# Nanobody design against a TfoX-like protein from Actinomycetes

The starting design is a nanobody (VHH) that sits on a mostly helical face of an actinomycete TfoX-like protein. All structures and binding effects here are computed, not measured, and may be mistaken.

Target, possibly one domain of the protein: MKPKISLKARLAYDDVAKGLADAGVVQGSMFGMPCLKIEKKMLGGLYGDAMTFKLPPEPREEALALTGAEHFDPGMGRPMKEWVVIPLEHSESWPKYAELALEFVSK

Starting design: QLQLVESGGGLVQAGGSLRLSCTASGSARFMGWFRQGPGKEREFVAYITVRFGYTYYADSVKGRFTISRDNAKNTLYLQMNSLKSEDTAVYYCAARATIGGRLYRVWGKGTRVTVSS

Predicted complex (target, then binder):
Amino acid sequence: MKPKISLKARLAYDDVAKGLADAGVVQGSMFGMPCLKIEKKMLGGLYGDAMTFKLPPEPREEALALTGAEHFDPGMGRPMKEWVVIPLEHSESWPKYAELALEFVSK
Amino acid sequence: QLQLVESGGGLVQAGGSLRLSCTASGSARFMGWFRQGPGKEREFVAYITVRFGYTYYADSVKGRFTISRDNAKNTLYLQMNSLKSEDTAVYYCAARATIGGRLYRVWGKGTRVTVSS
Repeated sequence: MKPKISLKARLAYDDVAKGLADAGVVQGSMFGMPCLKIEKKMLGGLYGDAMTFKLPPEPREEALALTGAEHFDPGMGRPMKEWVVIPLEHSESWPKYAELALEFVSK
Repeated sequence: QLQLVESGGGLVQAGGSLRLSCTASGSARFMGWFRQGPGKEREFVAYITVRFGYTYYADSVKGRFTISRDNAKNTLYLQMNSLKSEDTAVYYCAARATIGGRLYRVWGKGTRVTVSS
């Protein structure tokens, strides 16, 4: 069951992906969900009108304080501890969290 | 291709302060400091994202060390206050940079910090 993706969310996501491409981040798909990968490791994705990010503890706590942000739960009732979902209304922060996710995943 | 040159190490008394510098020969995406104490493995100290300036620190140095960067000089700093004997180590500047669509890691040669009582 894939969430519907608005044009605004897709464009904002594509801008994030463009800013990471020179580091070797590629766009892919995981079970029909757009995702960003570095050396086959997922760092984030587009989930409906929100982006997901794998974040270290301090940036994760900061992100979770944004209205509507929450731990990512891919539908198994087991929220993924290191993953945060940040809604489109905070898309101005997506590039920052994408950089933090890139560093976290590629270490 | 990217080179990192540290400076500012030395001998300092416990409770004292010291400022380390690291000049990069080119652009990096991430920069930080690691250290290796006698008989220990290299450990993370502090880190900064170059584009957005986000910083974070190892628990052992929070409140005592401050990482910063001067964009004009392409220089990373580590201000080290309230130094303890446990801070004695070789301090390494580290960076993650891109070449040819790849992100790779670069290390400096290190600068020695000795904290005496």

Numbering is sequential along each chain, with no antibody scheme. The binder's Phe30, Tyr47, Phe52, Tyr54 and Tyr56 lie along the target helix spanning Pro95 to Ser106. Binder Arg29 forms salt bridges with target Asp22 and Glu99, and binder Arg96 with target Glu103. Each round alters the parent, the best design so far.

Round 1. T98L+R105H makes predicted binding much weaker. In the parent, Thr98 rests against target Asp22 and Ala23, while Arg105 only grazes the target's C-terminus. Leucine may be too bulky here, but the variant has no reliable pose to confirm it.

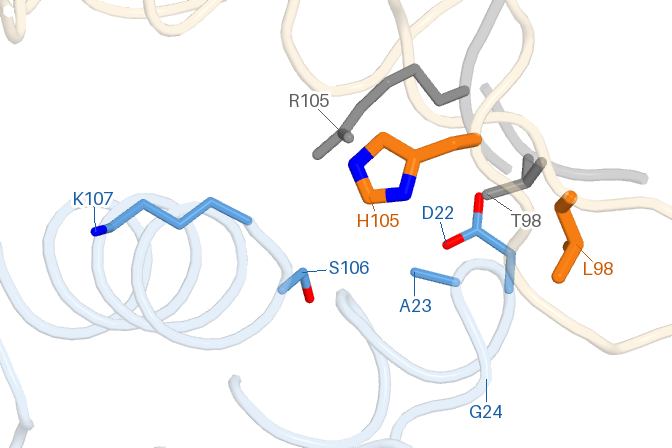
T98L+R105H near target Asp22, Ala23 and Lys107, with old side chains gray, new ones orange and target residues blue. Each close-up shows one of several predicted models, with close polar atoms joined by dashes; the discussion ignores those that don't recur across predictions.

Round 2. With F30R+Y47R, the modelled interaction gets much weaker. The parent's two rings cover target Glu99, Leu102 and Glu103, and the variant cannot be placed with confidence. Charges complementary to the glutamates apparently do not make up for the lost aromatic packing.

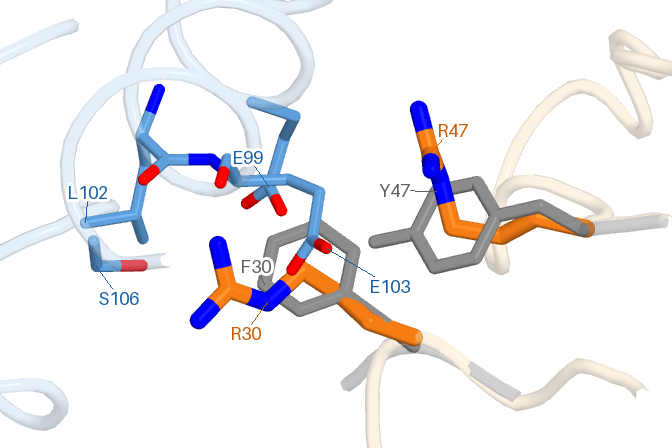
F30R+Y47R laid onto the parent's pose, by target Glu99, Leu102 and Glu103.

Round 3. Y47Q+L103W is computed to be unfavorable. The parent's Tyr47 hydrogen-bonds to target Glu103, and its Leu103 fits against target Ala23 and Leu102. Tryptophan could crowd that small nonpolar patch, though the new pose is uncertain.

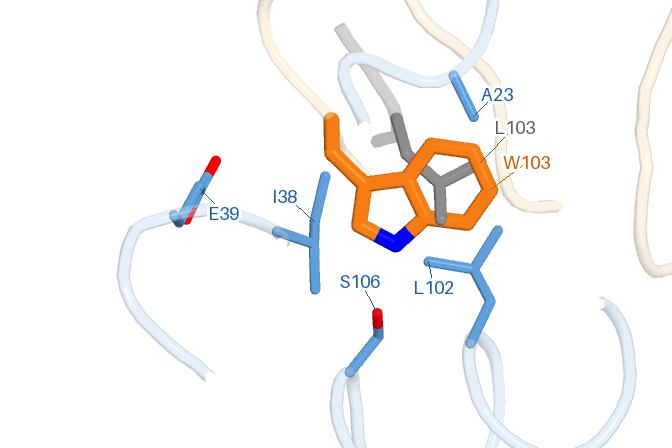
L103W among target Ala23, Ile38 and Leu102.

Round 4. Predicted binding is weaker for Y54F+R96G. Glycine removes the side chain that bonds with target Glu103 and Ser106, while phenylalanine keeps the ring that lies on target Pro59 and Leu100. The arginine seems the greater loss, but no dependable pose emerges.

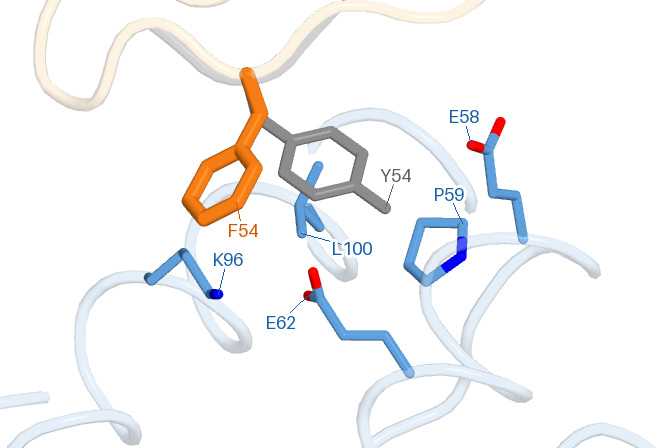
Y54F laid onto the parent's pose, by target Pro59, Glu62 and Leu100.

Round 5. F52Y+T98V makes predicted binding much stronger, and the variant becomes the parent. Binder Tyr52 keeps target Lys96 and Glu99 and trades Pro95 for Leu100, while binder Val98 touches only target Ala23, a natural partner for a small nonpolar side chain. The pose also shifts: binder Phe30 and Phe44 reach target Lys107, and binder Arg29 loses its salt bridges. Neither substitution can be credited alone.

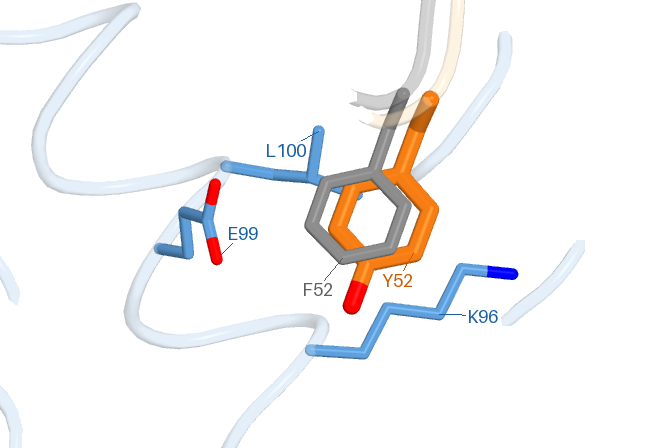
F52Y by target Lys96, Glu99 and Leu100, with the old binder laid onto the new pose.

Round 6. Y47K+R96Q weakens the modelled interaction. Binder position 47 leaves target Phe104 and Lys107 for a salt bridge with Glu103. Binder Gln96 merely brushes target Ser106, giving up arginine's hydrogen bond there and its salt bridge, in this parent, to target Glu39. That loss may outweigh the new charge pair.

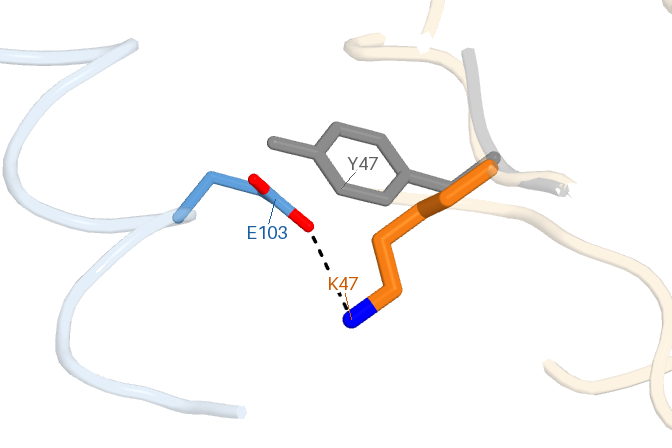
Y47K by target Glu103, with the old binder laid onto the new pose.

Round 7. R96G+G100R is computed to be strongly unfavorable and leaves the pose unresolved. The side-chain bonds to target Glu39 and Ser106 are removed again. An arginine at binder position 100, which has no stable contact in the parent, apparently cannot stand in.

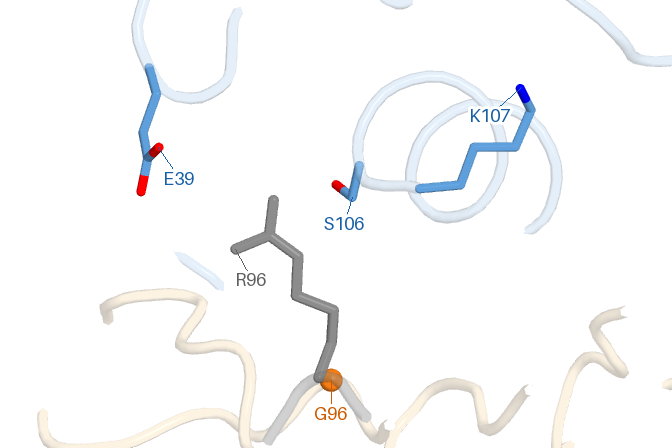
R96G near target Glu39, Ser106 and Lys107.

Round 8. After Y52D+Y54N, predicted binding is much weaker. Both parent tyrosines lie against target Lys96 and Leu100, and binder Tyr54 hydrogen-bonds to target Glu62 and Lys96. The variant's placement is unreliable, but short polar side chains probably cannot cover this surface, and aspartate may repel target Glu99.

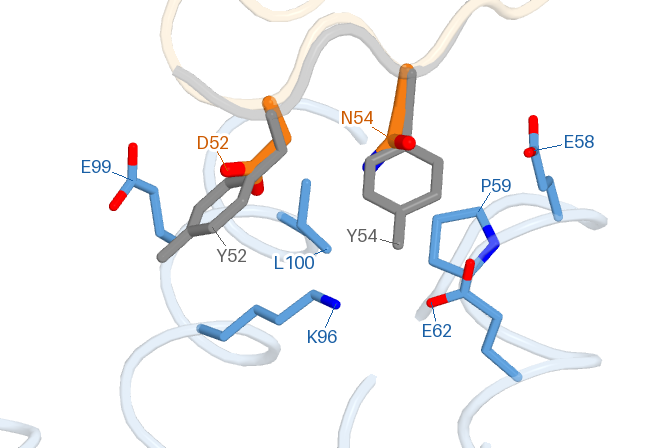
Y52D+Y54N laid onto the parent's pose, by target Glu62, Lys96, Glu99 and Leu100.

Round 9. The modelled interaction gets far weaker with V98K+G101Q. The parent's Val98 meets target Ala23, and its Gly101 makes a backbone hydrogen bond with target Gly24. Such a close approach may leave no room for long side chains, though the model settles on no clear pose.

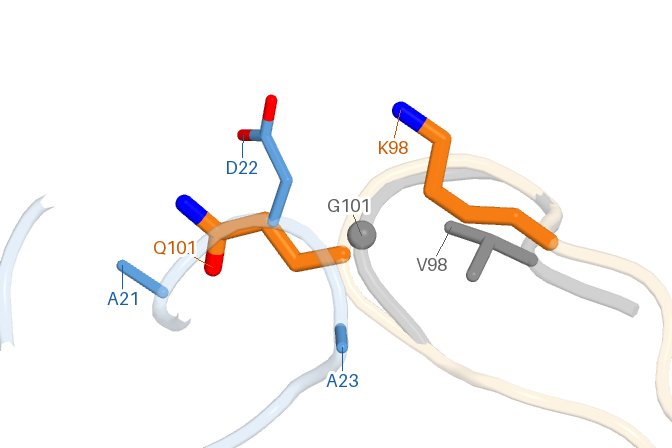
V98K+G101Q beside target Ala21, Asp22 and Ala23.

Round 10. R96N+R105Y is computed to be very unfavorable, with no trustworthy pose. Asparagine is uncharged and likely too short to link target Glu39 and Ser106. The parent's Arg105, which hydrogen-bonds to the backbone of target Lys107, is replaced too.

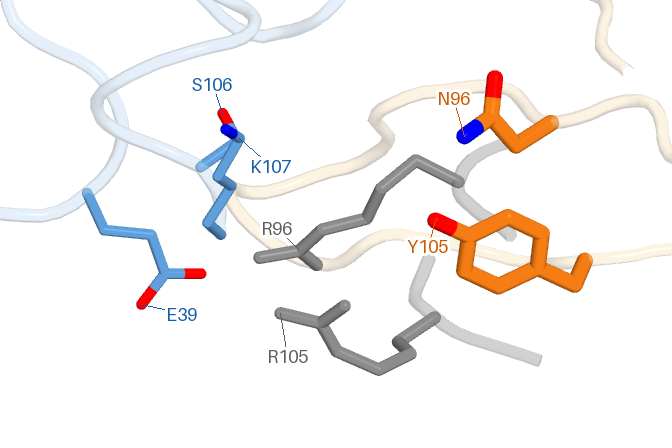
R96N+R105Y near target Glu39, Ser106 and Lys107.

Round 11. Y47R+R105P gives much weaker predicted binding. Binder Arg47 gains a salt bridge with target Glu103 but comes close to the like charge of target Lys107. Proline loses the hydrogen bond to that lysine's backbone and may also distort the binder's loop.

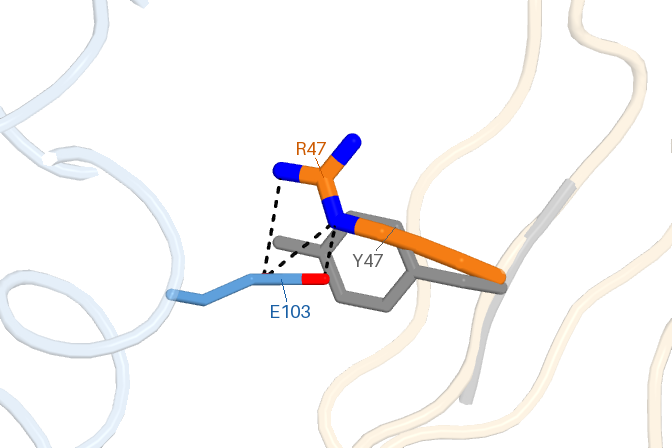
Y47R by target Glu103, with the old binder laid onto the new pose.

Round 12. With Y54F+Y56D, the modelled interaction gets weaker. Lacking a hydroxyl, binder Phe54 loses the hydrogen bonds to target Glu62 and Lys96. Binder Asp56 keeps target Pro56 but no longer reaches Pro57, Phe104 or Lys107. Either loss could be responsible.

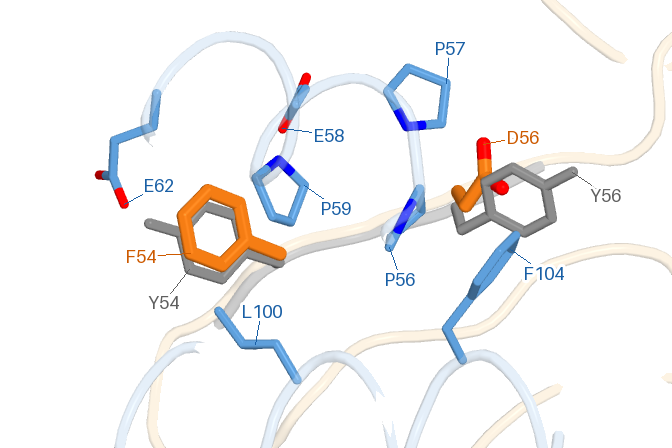
Y54F+Y56D by target Pro56, Pro59, Glu62 and Phe104.

Round 13. Y47K+G53D is computed to be favorable, and both substitutions carry forward. Binder Lys47 exchanges tyrosine's packing on target Phe104 and Lys107 for a salt bridge with Glu103, and binder Arg29 regains its bonds to target Gly19, Asp22 and Glu99. Binder Asp53 makes no lasting contact, so its role is unexplained. The result suggests that R96Q is the liability in round 6.

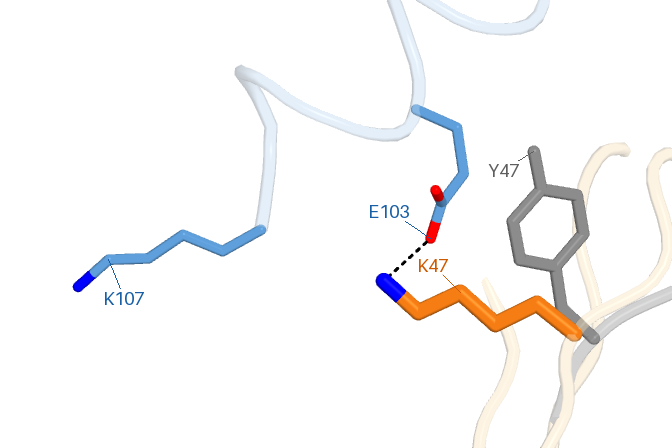
Y47K by target Glu103 and Lys107, with the old binder laid onto the new pose.

Round 14. Predicted binding is far weaker with F30K+Y52Q. The parent's Phe30 covers target Glu99, Leu102 and Glu103, and its Tyr52 covers target Pro95, Lys96 and Glu99. Flexible polar chains probably replace these flat rings poorly, although the variant's pose is in doubt.

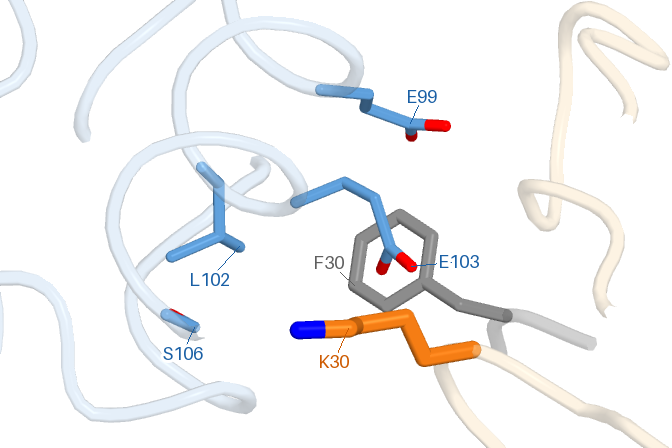
F30K beside target Glu99, Leu102 and Glu103.

Round 15. R96L+Y104Q greatly weakens the modelled interaction. Binder Leu96 touches target Glu103, but its side chain cannot supply arginine's hydrogen bond to the backbone of target Ser106. Binder position 104 has no consistent contact before or after, making the arginine the likelier loss.

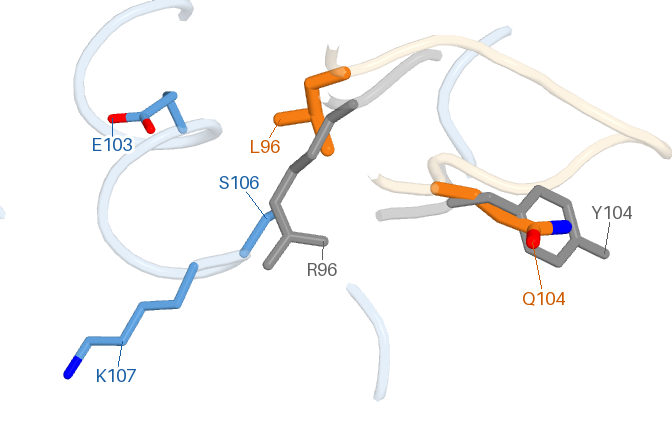
R96L+Y104Q with target Glu103, Ser106 and Lys107.

Round 16. K47Y+V98T, which restores two starting residues, is computed to be strongly unfavorable. Tyrosine still touches target Glu103 but forms no salt bridge, and threonine brings a polar side chain back beside target Asp22 and Ala23. At least one of the parent's Lys47 and Val98 therefore appears to matter.

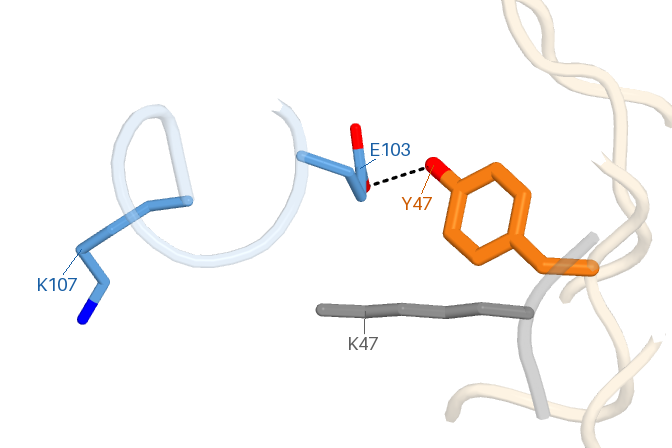
K47Y near target Glu103 and Lys107.

Round 17. For G101S+R102L, predicted binding is much weaker. Serine loses the backbone hydrogen bond to target Gly24, perhaps because the binder's loop needs glycine's small size or flexibility. Leucine also removes a positive charge that skims target Asp22 and Glu39.

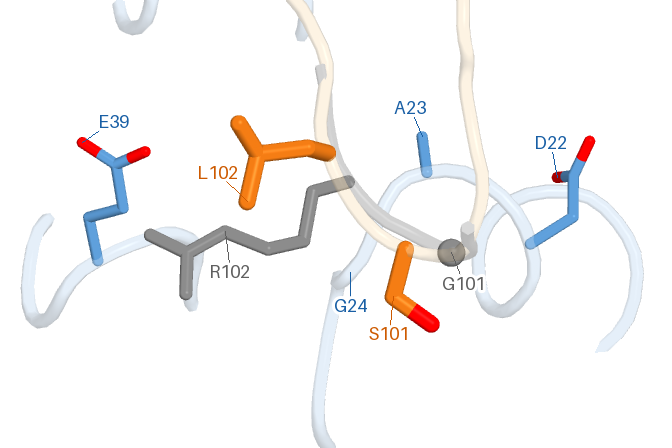
G101S+R102L near target Asp22, Gly24 and Glu39.

Round 18. The modelled interaction gets much stronger with T49V+Y104E, and both are kept. Where threonine touches target Glu99 and Leu100, the similarly sized but nonpolar valine touches Leu100 and Glu103, and may suit the leucine better. Binder Arg96 gains a salt bridge and a hydrogen bond with target Glu103, although binder Arg51 loses its salt bridges. Binder Glu104 holds no stable contact, but an indirect contribution is possible.

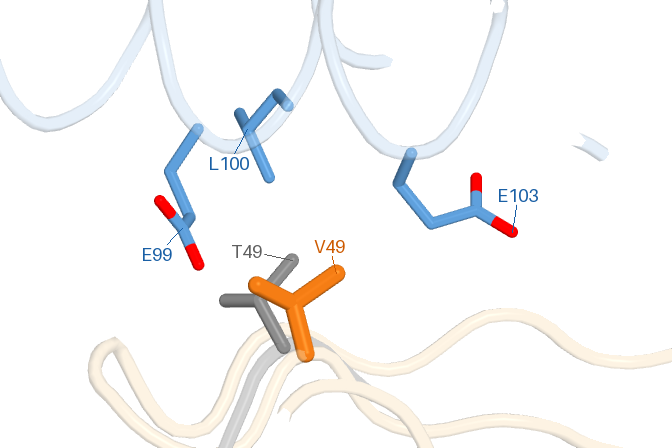
T49V beside target Glu99, Leu100 and Glu103.

The best design overall comes from round 18 and carries Y47K+T49V+F52Y+G53D+T98V+Y104E. Its interface is modelled with confidence, and its predicted binding is much stronger than that of the starting design.

Final design: QLQLVESGGGLVQAGGSLRLSCTASGSARFMGWFRQGPGKEREFVAKIVVRYDYTYYADSVKGRFTISRDNAKNTLYLQMNSLKSEDTAVYYCAARAVIGGRLERVWGKGTRVTVSS

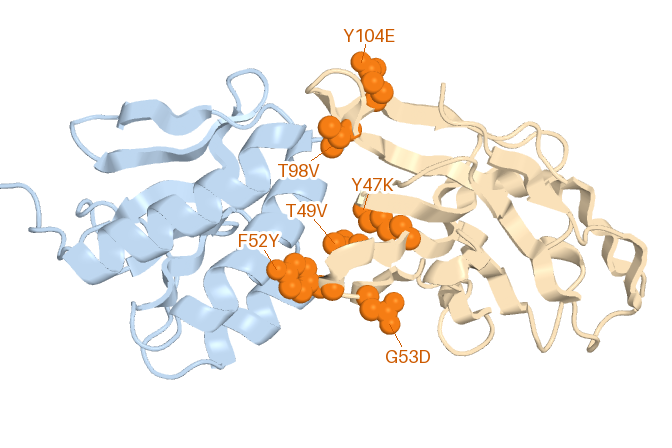
The final complex, with the target pale blue, the binder pale orange and side chains that differ from the start as orange spheres.

## What this target wants

The predictions favor aromatic packing along the target's helices, flanked by positive charges that meet its acidic residues. Binder Phe30, Tyr52 and Tyr54 cover the helix around target Glu99 and Leu100, with the last also hydrogen-bonding to target Glu62, and binder Tyr56 rests on target Pro56 and Pro59. Binder Arg29 pairs with target Asp22 and Glu99, while binder Lys47 and Arg96 converge on target Glu103. Valine appears to suit binder positions 49 and 98, and glycine at 101 allows a backbone bond to target Gly24.

The predictions argue against replacing the rings at binder positions 30, 52, 54 and 56 with nonaromatic polar or charged residues, adding bulk at 98, 101 or 103, and giving up Arg96, which no improved variant lacks. Because every round pairs two substitutions, these single-position preferences remain inferences.